Side-chain replacements in a minibinder against an HPr family phosphocarrier protein

A leucine near the start of a helix is the landmark of this site on an HPr family phosphocarrier protein from Thermoactinomycetaceae. The binder is a 90-residue minibinder. All structures and binding changes described here come from computation on predicted interfaces, not from measurement.

Target sequence: MELTSQCQISPGLNLAKVLRFIKTADQFNCYILIETNKTTVNAKSLLGMCMLAASLTNRRVTLRTSGTDAEMALDHLKKLLSDDSEEITS

Starting binder: SNVFSKSGDVDEIEKLLIEFAKDFEEIKKAVKDADKKEKKKAKEKIKKKFKKIKKKVEKYTKKNDDGDDEELTEVVKKLEKELREFFAKI

Predicted starting complex, target first:
Amino acid sequence: MELTSQCQISPGLNLAKVLRFIKTADQFNCYILIETNKTTVNAKSLLGMCMLAASLTNRRVTLRTSGTDAEMALDHLKKLLSDDSEEITS
Amino acid sequence: SNVFSKSGDVDEIEKLLIEFAKDFEEIKKAVKDADKKEKKKAKEKIKKKFKKIKKKVEKYTKKNDDGDDEELTEVVKKLEKELREFFAKI
């Protein structure tokens, strides 16, 4: 199963957010790609995510998931990318 | 602020990571059609750049005590794994 969703990456994508995103992505078995008009990166790759962060111009991306847990991955990851909502502790 | 959690040392590591990610993407493109000798040179270039980042992280963790350095140690481990996988494919 392959799913896509457009989302907007919150401002201030930094190393801590990248590592948290990758840690979450690693929990899913599916392939997870983040696509822009210029590049496509593997969401589980630190180098890929760093490259994404360096090349973003308008923060609009397409999140693509492919595999058996694609729907769950898409839902969790787009929330992490699209909003800098305050961390809900505990 | 949204950029850094600590002193300029973390900023410097983040900058090195971004720069490394850009260099790595260019090297990946260059080795696609490279011969054995050129691939060896690319691997050594990548290893040298990785060692620079690893040394920076180690220096930071030595200075600042640990406890909260787990994220930077995870960065080094993740990079090493990704590079190992890349070297195996080329």

That leucine, target Leu47, lies between binder helices 1 and 3. Helix 1 also meets target Leu15, Cys50, Met51 and Ala54, while helix 3 meets target Leu19, Asp26, Lys44, Ser45 and Leu46. Replacements are always in the binder, and each design is compared with the parent sequence, the best one so far.

Design 1. Predicted affinity class for A21D with L72H: greatly compromised. Binder Ala21, in helix 1, rests against target Cys50 and Met51, while binder Leu72, in helix 3, grazes target Leu15. The variant has no reliable pose, possibly because aspartate brings charge into a nonpolar contact.

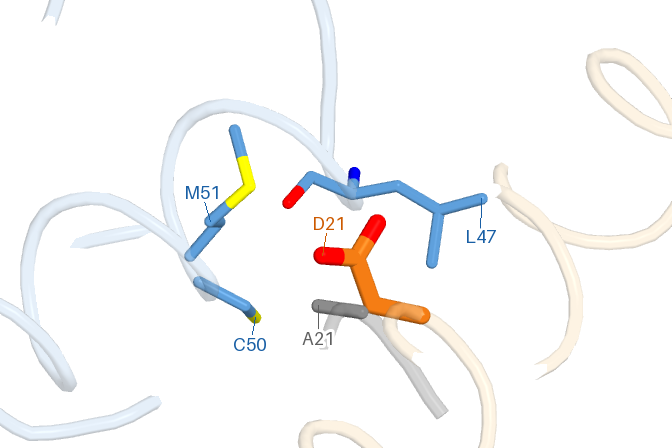
A21D beside target Leu47, Cys50 and Met51, with the old side chain gray, the new one orange and target residues blue. In every panel, a dashed line is a polar contact in that particular model; a bond that most other predictions lack is treated as absent in the text.

Design 2. A21E with L72R appears to impair predicted binding severely. The same positions both become charged, and again no dependable complex emerges. Glutamate probably suits target Cys50 and Met51 no better than aspartate, although arginine may share the blame.

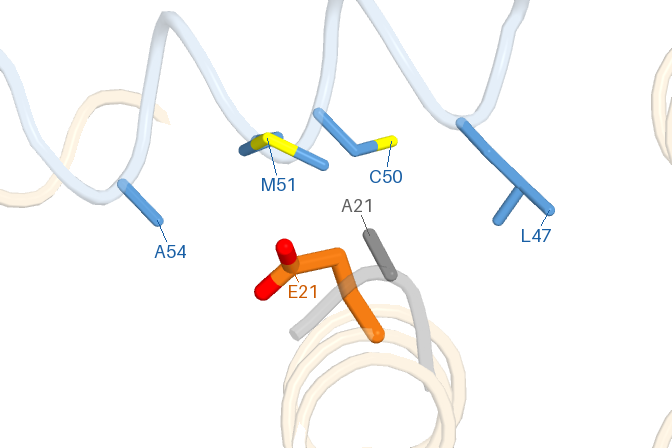
A21E beside target Cys50, Met51 and Ala54.

Design 3. In the F24Y, E74F variant, modelled binding is stronger than in the parent sequence. Binder Tyr24, in helix 1, keeps the contact with target Leu47. In helix 3, Glu74 has no steady partner, whereas Phe74 lies against target Leu19, Ile22 and Lys23. This added nonpolar packing is the likelier cause, and both replacements carry forward.

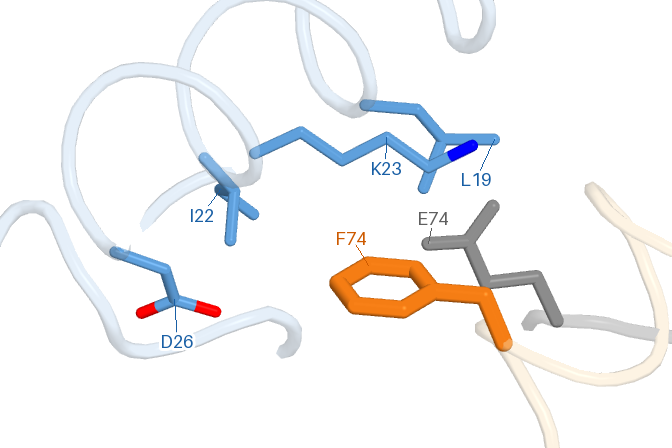
E74F beside target Leu19, Ile22 and Lys23.

Design 4. For E71T with E82W, the predicted verdict is strongly destabilizing for binding. In the parent's helix 3, Glu71 forms a salt bridge with target Lys23, and Glu82 hydrogen-bonds to target Ser45 and the Leu46 backbone. Threonine lacks the charge and tryptophan cannot accept such bonds, which may explain why the pose becomes uncertain.

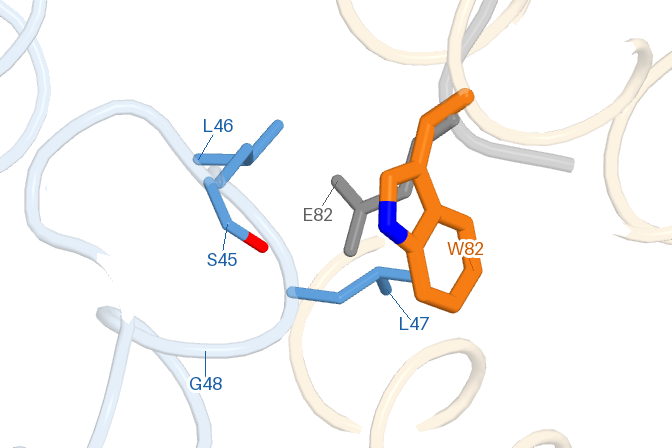
E82W beside target Ser45, Leu46 and Leu47.

Design 5. Predicted affinity class for F74V with E82R: greatly compromised. No credible pose is found. Valine probably covers less of target Leu19 and Ile22 than the ring does, and arginine brings positive charge to a helix start, where exposed backbone NH groups prefer an acceptor.

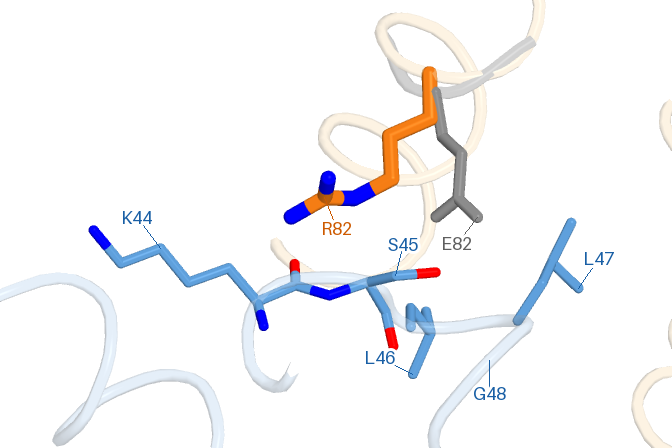
E82R, overlaid on the parent pose, beside target Ser45, Leu46 and Leu47.

Design 6. F74Q with V75I appears to impair predicted binding. In binder helix 3, Ile75 keeps the contacts of Val75 with target Leu19 and Leu46, but Gln74 only brushes target Lys23. Loss of the ring's packing is the likelier cause.

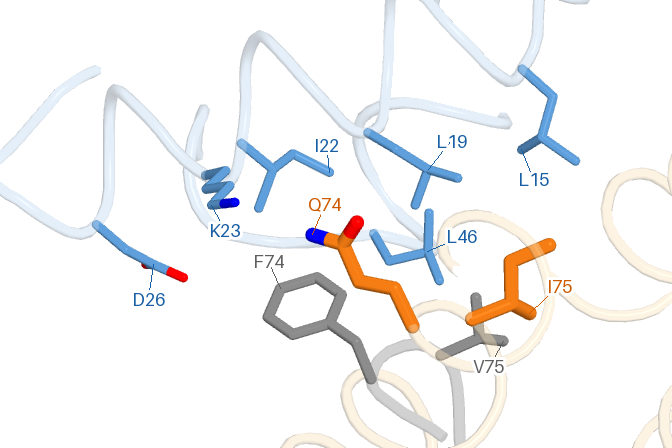
V75I and F74Q beside target Leu19, Lys23 and Leu46.

Design 7. In the N2S, E82H variant, modelled binding is about as strong as in the parent sequence, which is retained. Binder position 2, in a loop, loses a marginal contact with target Asn14. His82 gives up the hydrogen bond to target Ser45 but bonds to the Leu46 and Leu47 backbone, suggesting that a neutral acceptor can serve here.

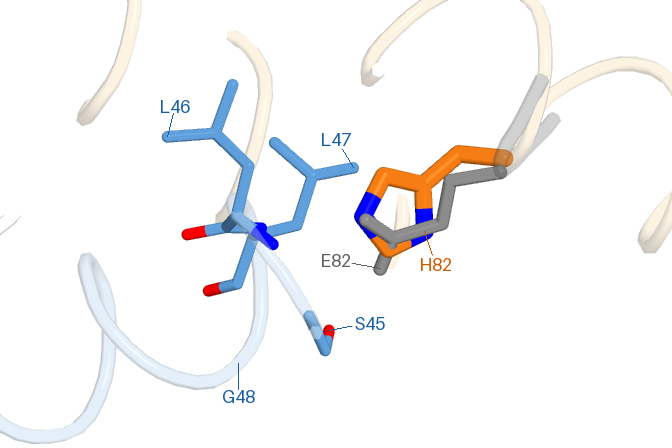
E82H beside target Ser45, Leu46 and Leu47.

Design 8. For S1D with A21Q, the predicted verdict is destabilizing for binding. Binder position 1 has no stable target contact before or after. Gln21 meets target Leu47, Cys50 and Met51 as alanine does, but its larger, polar side chain probably fits them less well.

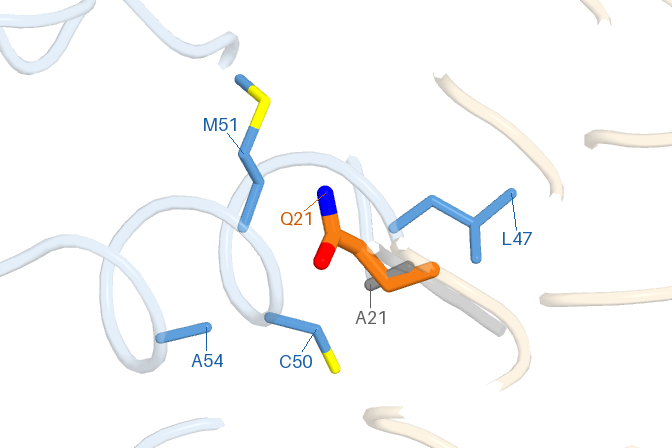
A21Q beside target Leu47, Cys50 and Met51.

Design 9. Predicted affinity class for E14L, A21V and E82D together: greatly compromised. Binder Leu14, in helix 1, adds target Asn14 to its Leu15 contact, while Val21 and Asp82 keep their predecessors' partners. Binder Leu17 loses target Leu15, but the contacts do not explain so large a decline.

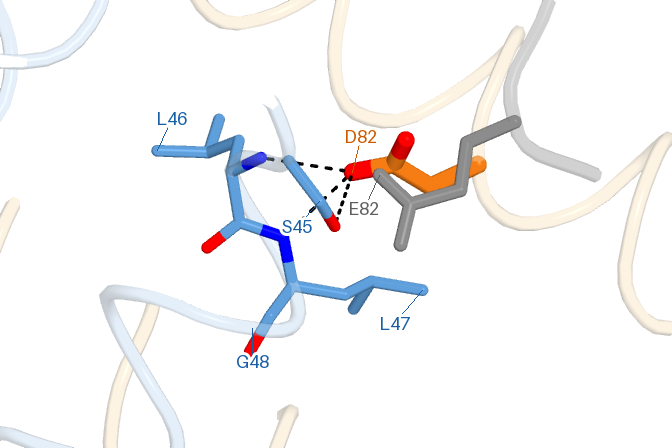
E82D beside target Ser45, Leu46 and Leu47.

Design 10. The combination of E25G, D68A and L79F appears to improve predicted binding. Binder Gly25 skims target Met51, and position 68 stays out of contact. In helix 3, Phe79 keeps target Leu46 and Leu47 and also reaches Cys50, plausibly filling the nonpolar surface better than leucine. Binder Ile18 and Lys22 gain packing, while Lys78 loses its salt bridge to target Asp26. All three replacements carry forward, their contributions unresolved.

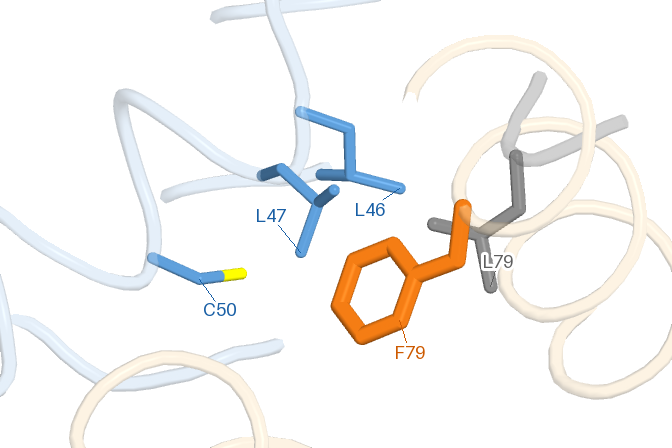
L79F beside target Leu46, Leu47 and Cys50.

Design 11. In the E71V, E82D variant, modelled binding is far weaker than in the parent sequence. Binder position 71 hardly meets the target either way, and Asp82 keeps the hydrogen bonds of glutamate. However, binder Phe74 loses target Lys23, and binder Lys78 loses the target Lys44 backbone. The shorter acid may shift helix 3.

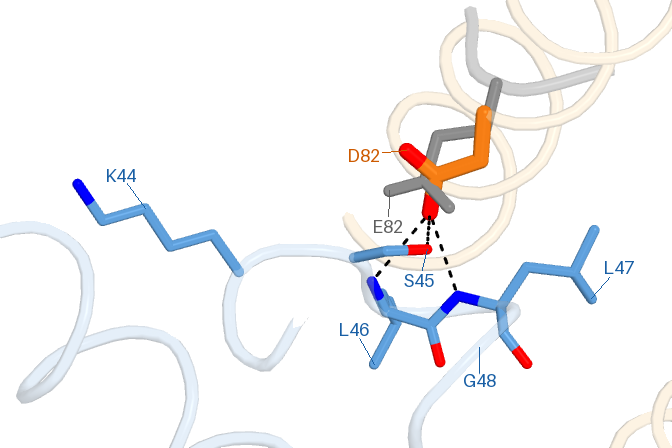
E82D beside target Lys44, Ser45, Leu46 and Leu47.

Design 12. For L17R, F74S and K78R together, the predicted verdict is strongly destabilizing for binding. In the parent, binder Leu17 grazes target Leu15, Phe74 covers target Leu19 and Lys23, and Lys78 bonds to the target Lys44 backbone. The variant cannot be placed reliably. Losing the ring is a plausible cause, though not an isolated one.

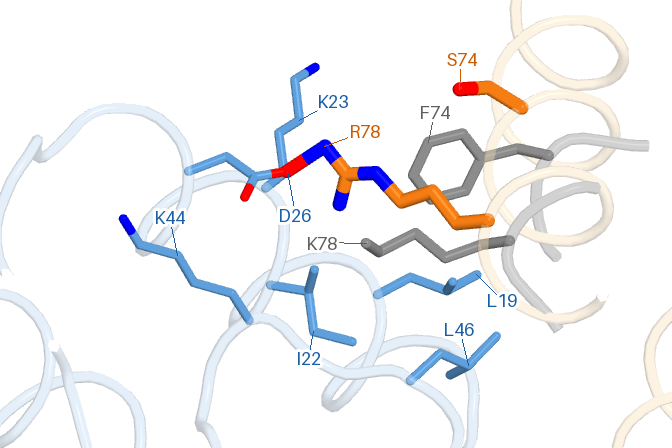
K78R and F74S beside target Leu19, Lys23, Asp26 and Lys44.

Design 13. Predicted affinity class for A21Y with K78H: greatly compromised. No convincing complex forms. Tyrosine is probably too bulky where binder Ala21 meets target Cys50, and histidine may be too short to reach the target Lys44 backbone.

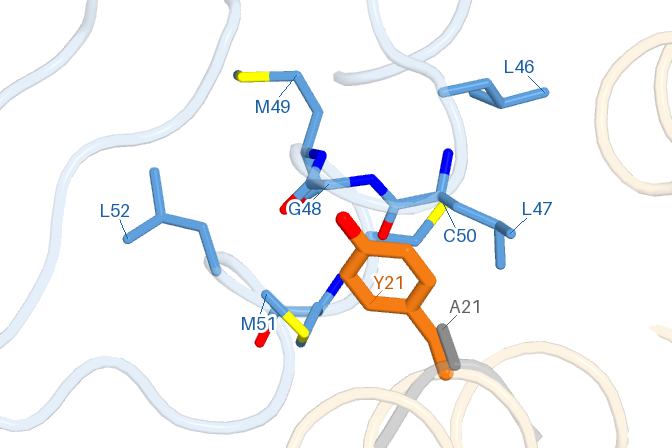
A21Y, overlaid on the parent pose, beside target Leu47, Cys50 and Met51.

Design 14. F20M with F74L appears to impair predicted binding severely. Binder position 20, in helix 1, loses target Leu47, and position 74 loses target Leu19 and Lys23. Both new side chains are nonpolar, so the shape of one or both rings seems to matter.

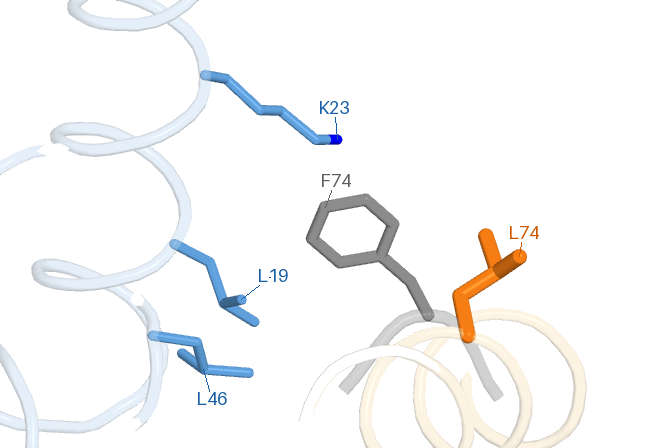
F74L beside target Leu19, Lys23 and Leu46.

Design 15. In the F20Y, Y24W variant, modelled binding is far weaker than in the parent sequence. Both rings still meet target Leu47, but binder Trp24 lacks the tyrosine's contact with target Met51. Binder Ile18 and Leu83 also lose packing. The larger rings may disturb the fit, even though binder Lys78 regains target Asp26.

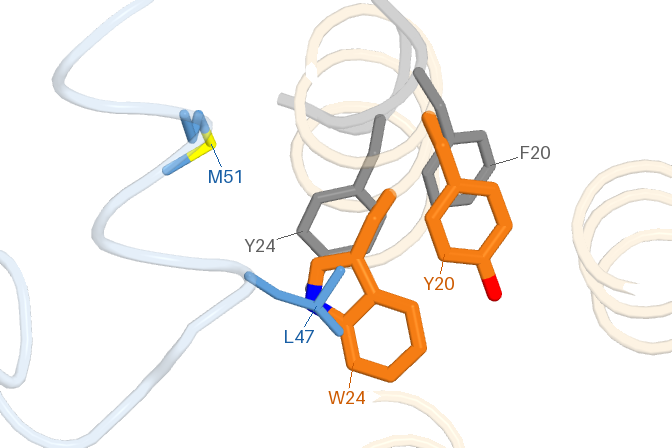
Y24W and F20Y beside target Leu47 and Met51.

Design 16. For F79M with E82I, the predicted verdict is strongly destabilizing for binding. The pose becomes unreliable. Methionine replaces the ring against target Leu46, Leu47 and Cys50, and isoleucine cannot hydrogen-bond to target Ser45 or the adjoining backbone, probably the more serious loss.

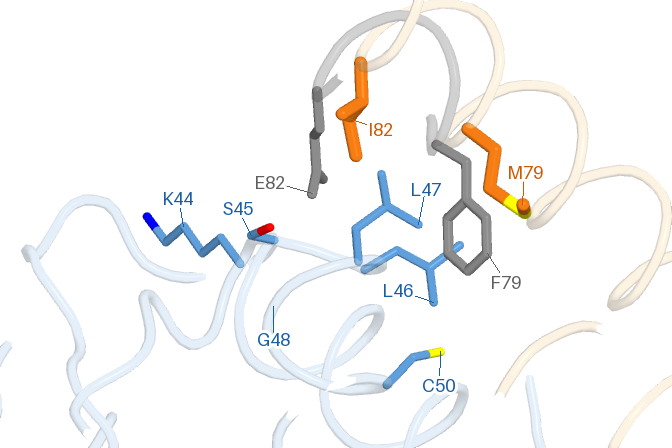
E82I and F79M beside target Ser45, Leu46, Leu47 and Cys50.

Design 17. Predicted affinity class for K22L with E82W: greatly compromised. Binder Lys22, in helix 1, rests on target Ala54 in the parent. The variant has no trustworthy pose, and since Design 4 shares both this result and Trp82, suspicion falls on the tryptophan.

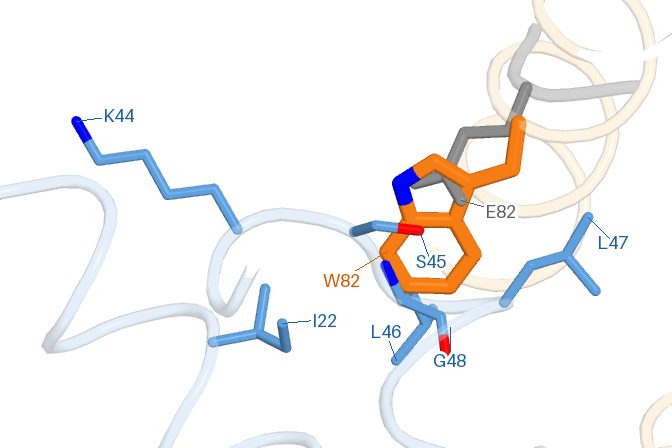
E82W, overlaid on the parent pose, beside target Ser45, Leu46 and Leu47.

Design 18. V75I with F79I appears to have little effect on predicted binding, and the parent sequence is retained. Binder Ile75 adds target Leu15 to its contacts, while Ile79 keeps target Leu46 and Leu47 but loses Cys50. The gain and loss may cancel.

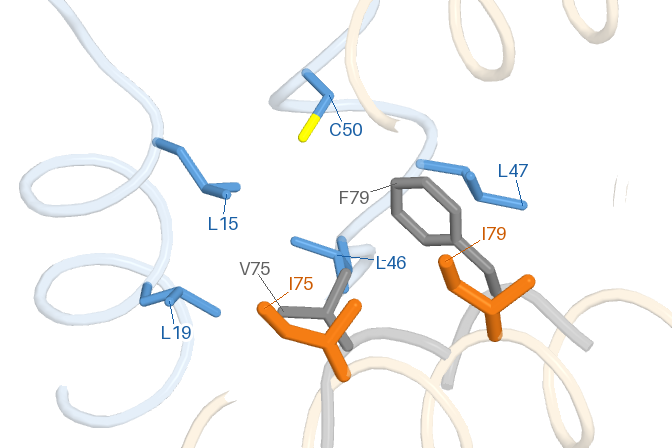
V75I and F79I beside target Leu15, Leu46, Leu47 and Cys50.

Design 19. In the K29L, K78R variant, modelled binding is stronger than in the parent sequence. Binder position 29, in helix 1, has no steady target contact in either form. Arg78 keeps the target Lys44 backbone bond and Leu46 packing and adds a salt bridge to target Asp26, probably because its broad guanidinium group can span both polar partners. Its presence in Design 12 suggests that any benefit depends on the surrounding residues. Both replacements are kept.

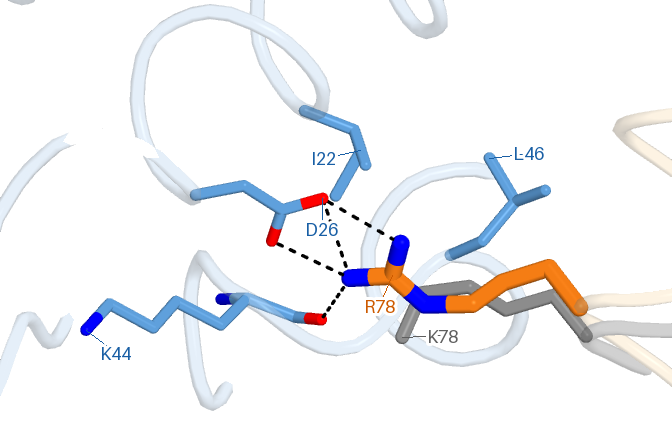
K78R beside target Asp26, Lys44 and Leu46.

Design 19 is the best overall, with a confidently modelled interface and far better predicted binding than the starting binder. It carries F24Y, E25G, K29L, D68A, E74F, K78R and L79F.

Final binder: SNVFSKSGDVDEIEKLLIEFAKDYGEIKLAVKDADKKEKKKAKEKIKKKFKKIKKKVEKYTKKNDDGADEELTFVVKRFEKELREFFAKI

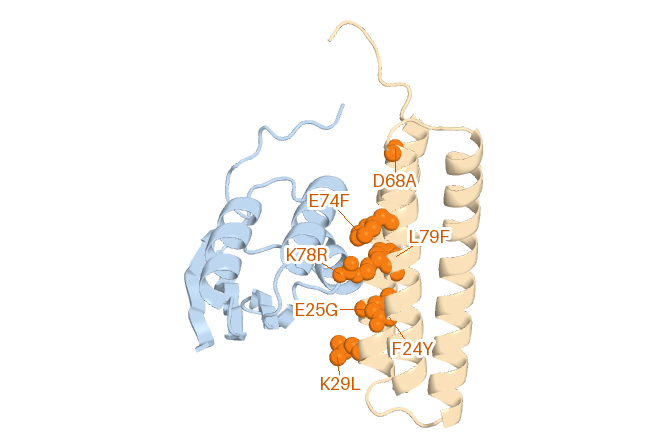
The final complex, with the target pale blue, the binder pale orange and side chains that differ from the start as orange spheres.

The predictions favor nonpolar packing around target Leu47, supplied by binder Phe20, Tyr24, Phe79 and Leu83, with a small Ala21 against target Cys50 and Ile18 reaching target Leu15, Cys50 and Ala54. They favor Phe74 over target Leu19 and Lys23, while positions 75 and 79 tolerate isoleucine when replaced together. The preferred polar anchors are binder Arg78, facing target Asp26 and the Lys44 backbone, and Glu82, accepting hydrogen bonds from target Ser45 and the start of the following helix. Histidine is the only tested alternative at 82 that holds level.

Because replacements come in groups, the cautions are inferences. The predictions disfavor larger or charged side chains at binder position 21, loss of the ring at 74, joint enlargement of the rings at 20 and 24, and tryptophan, arginine, isoleucine or the shorter aspartate at 82.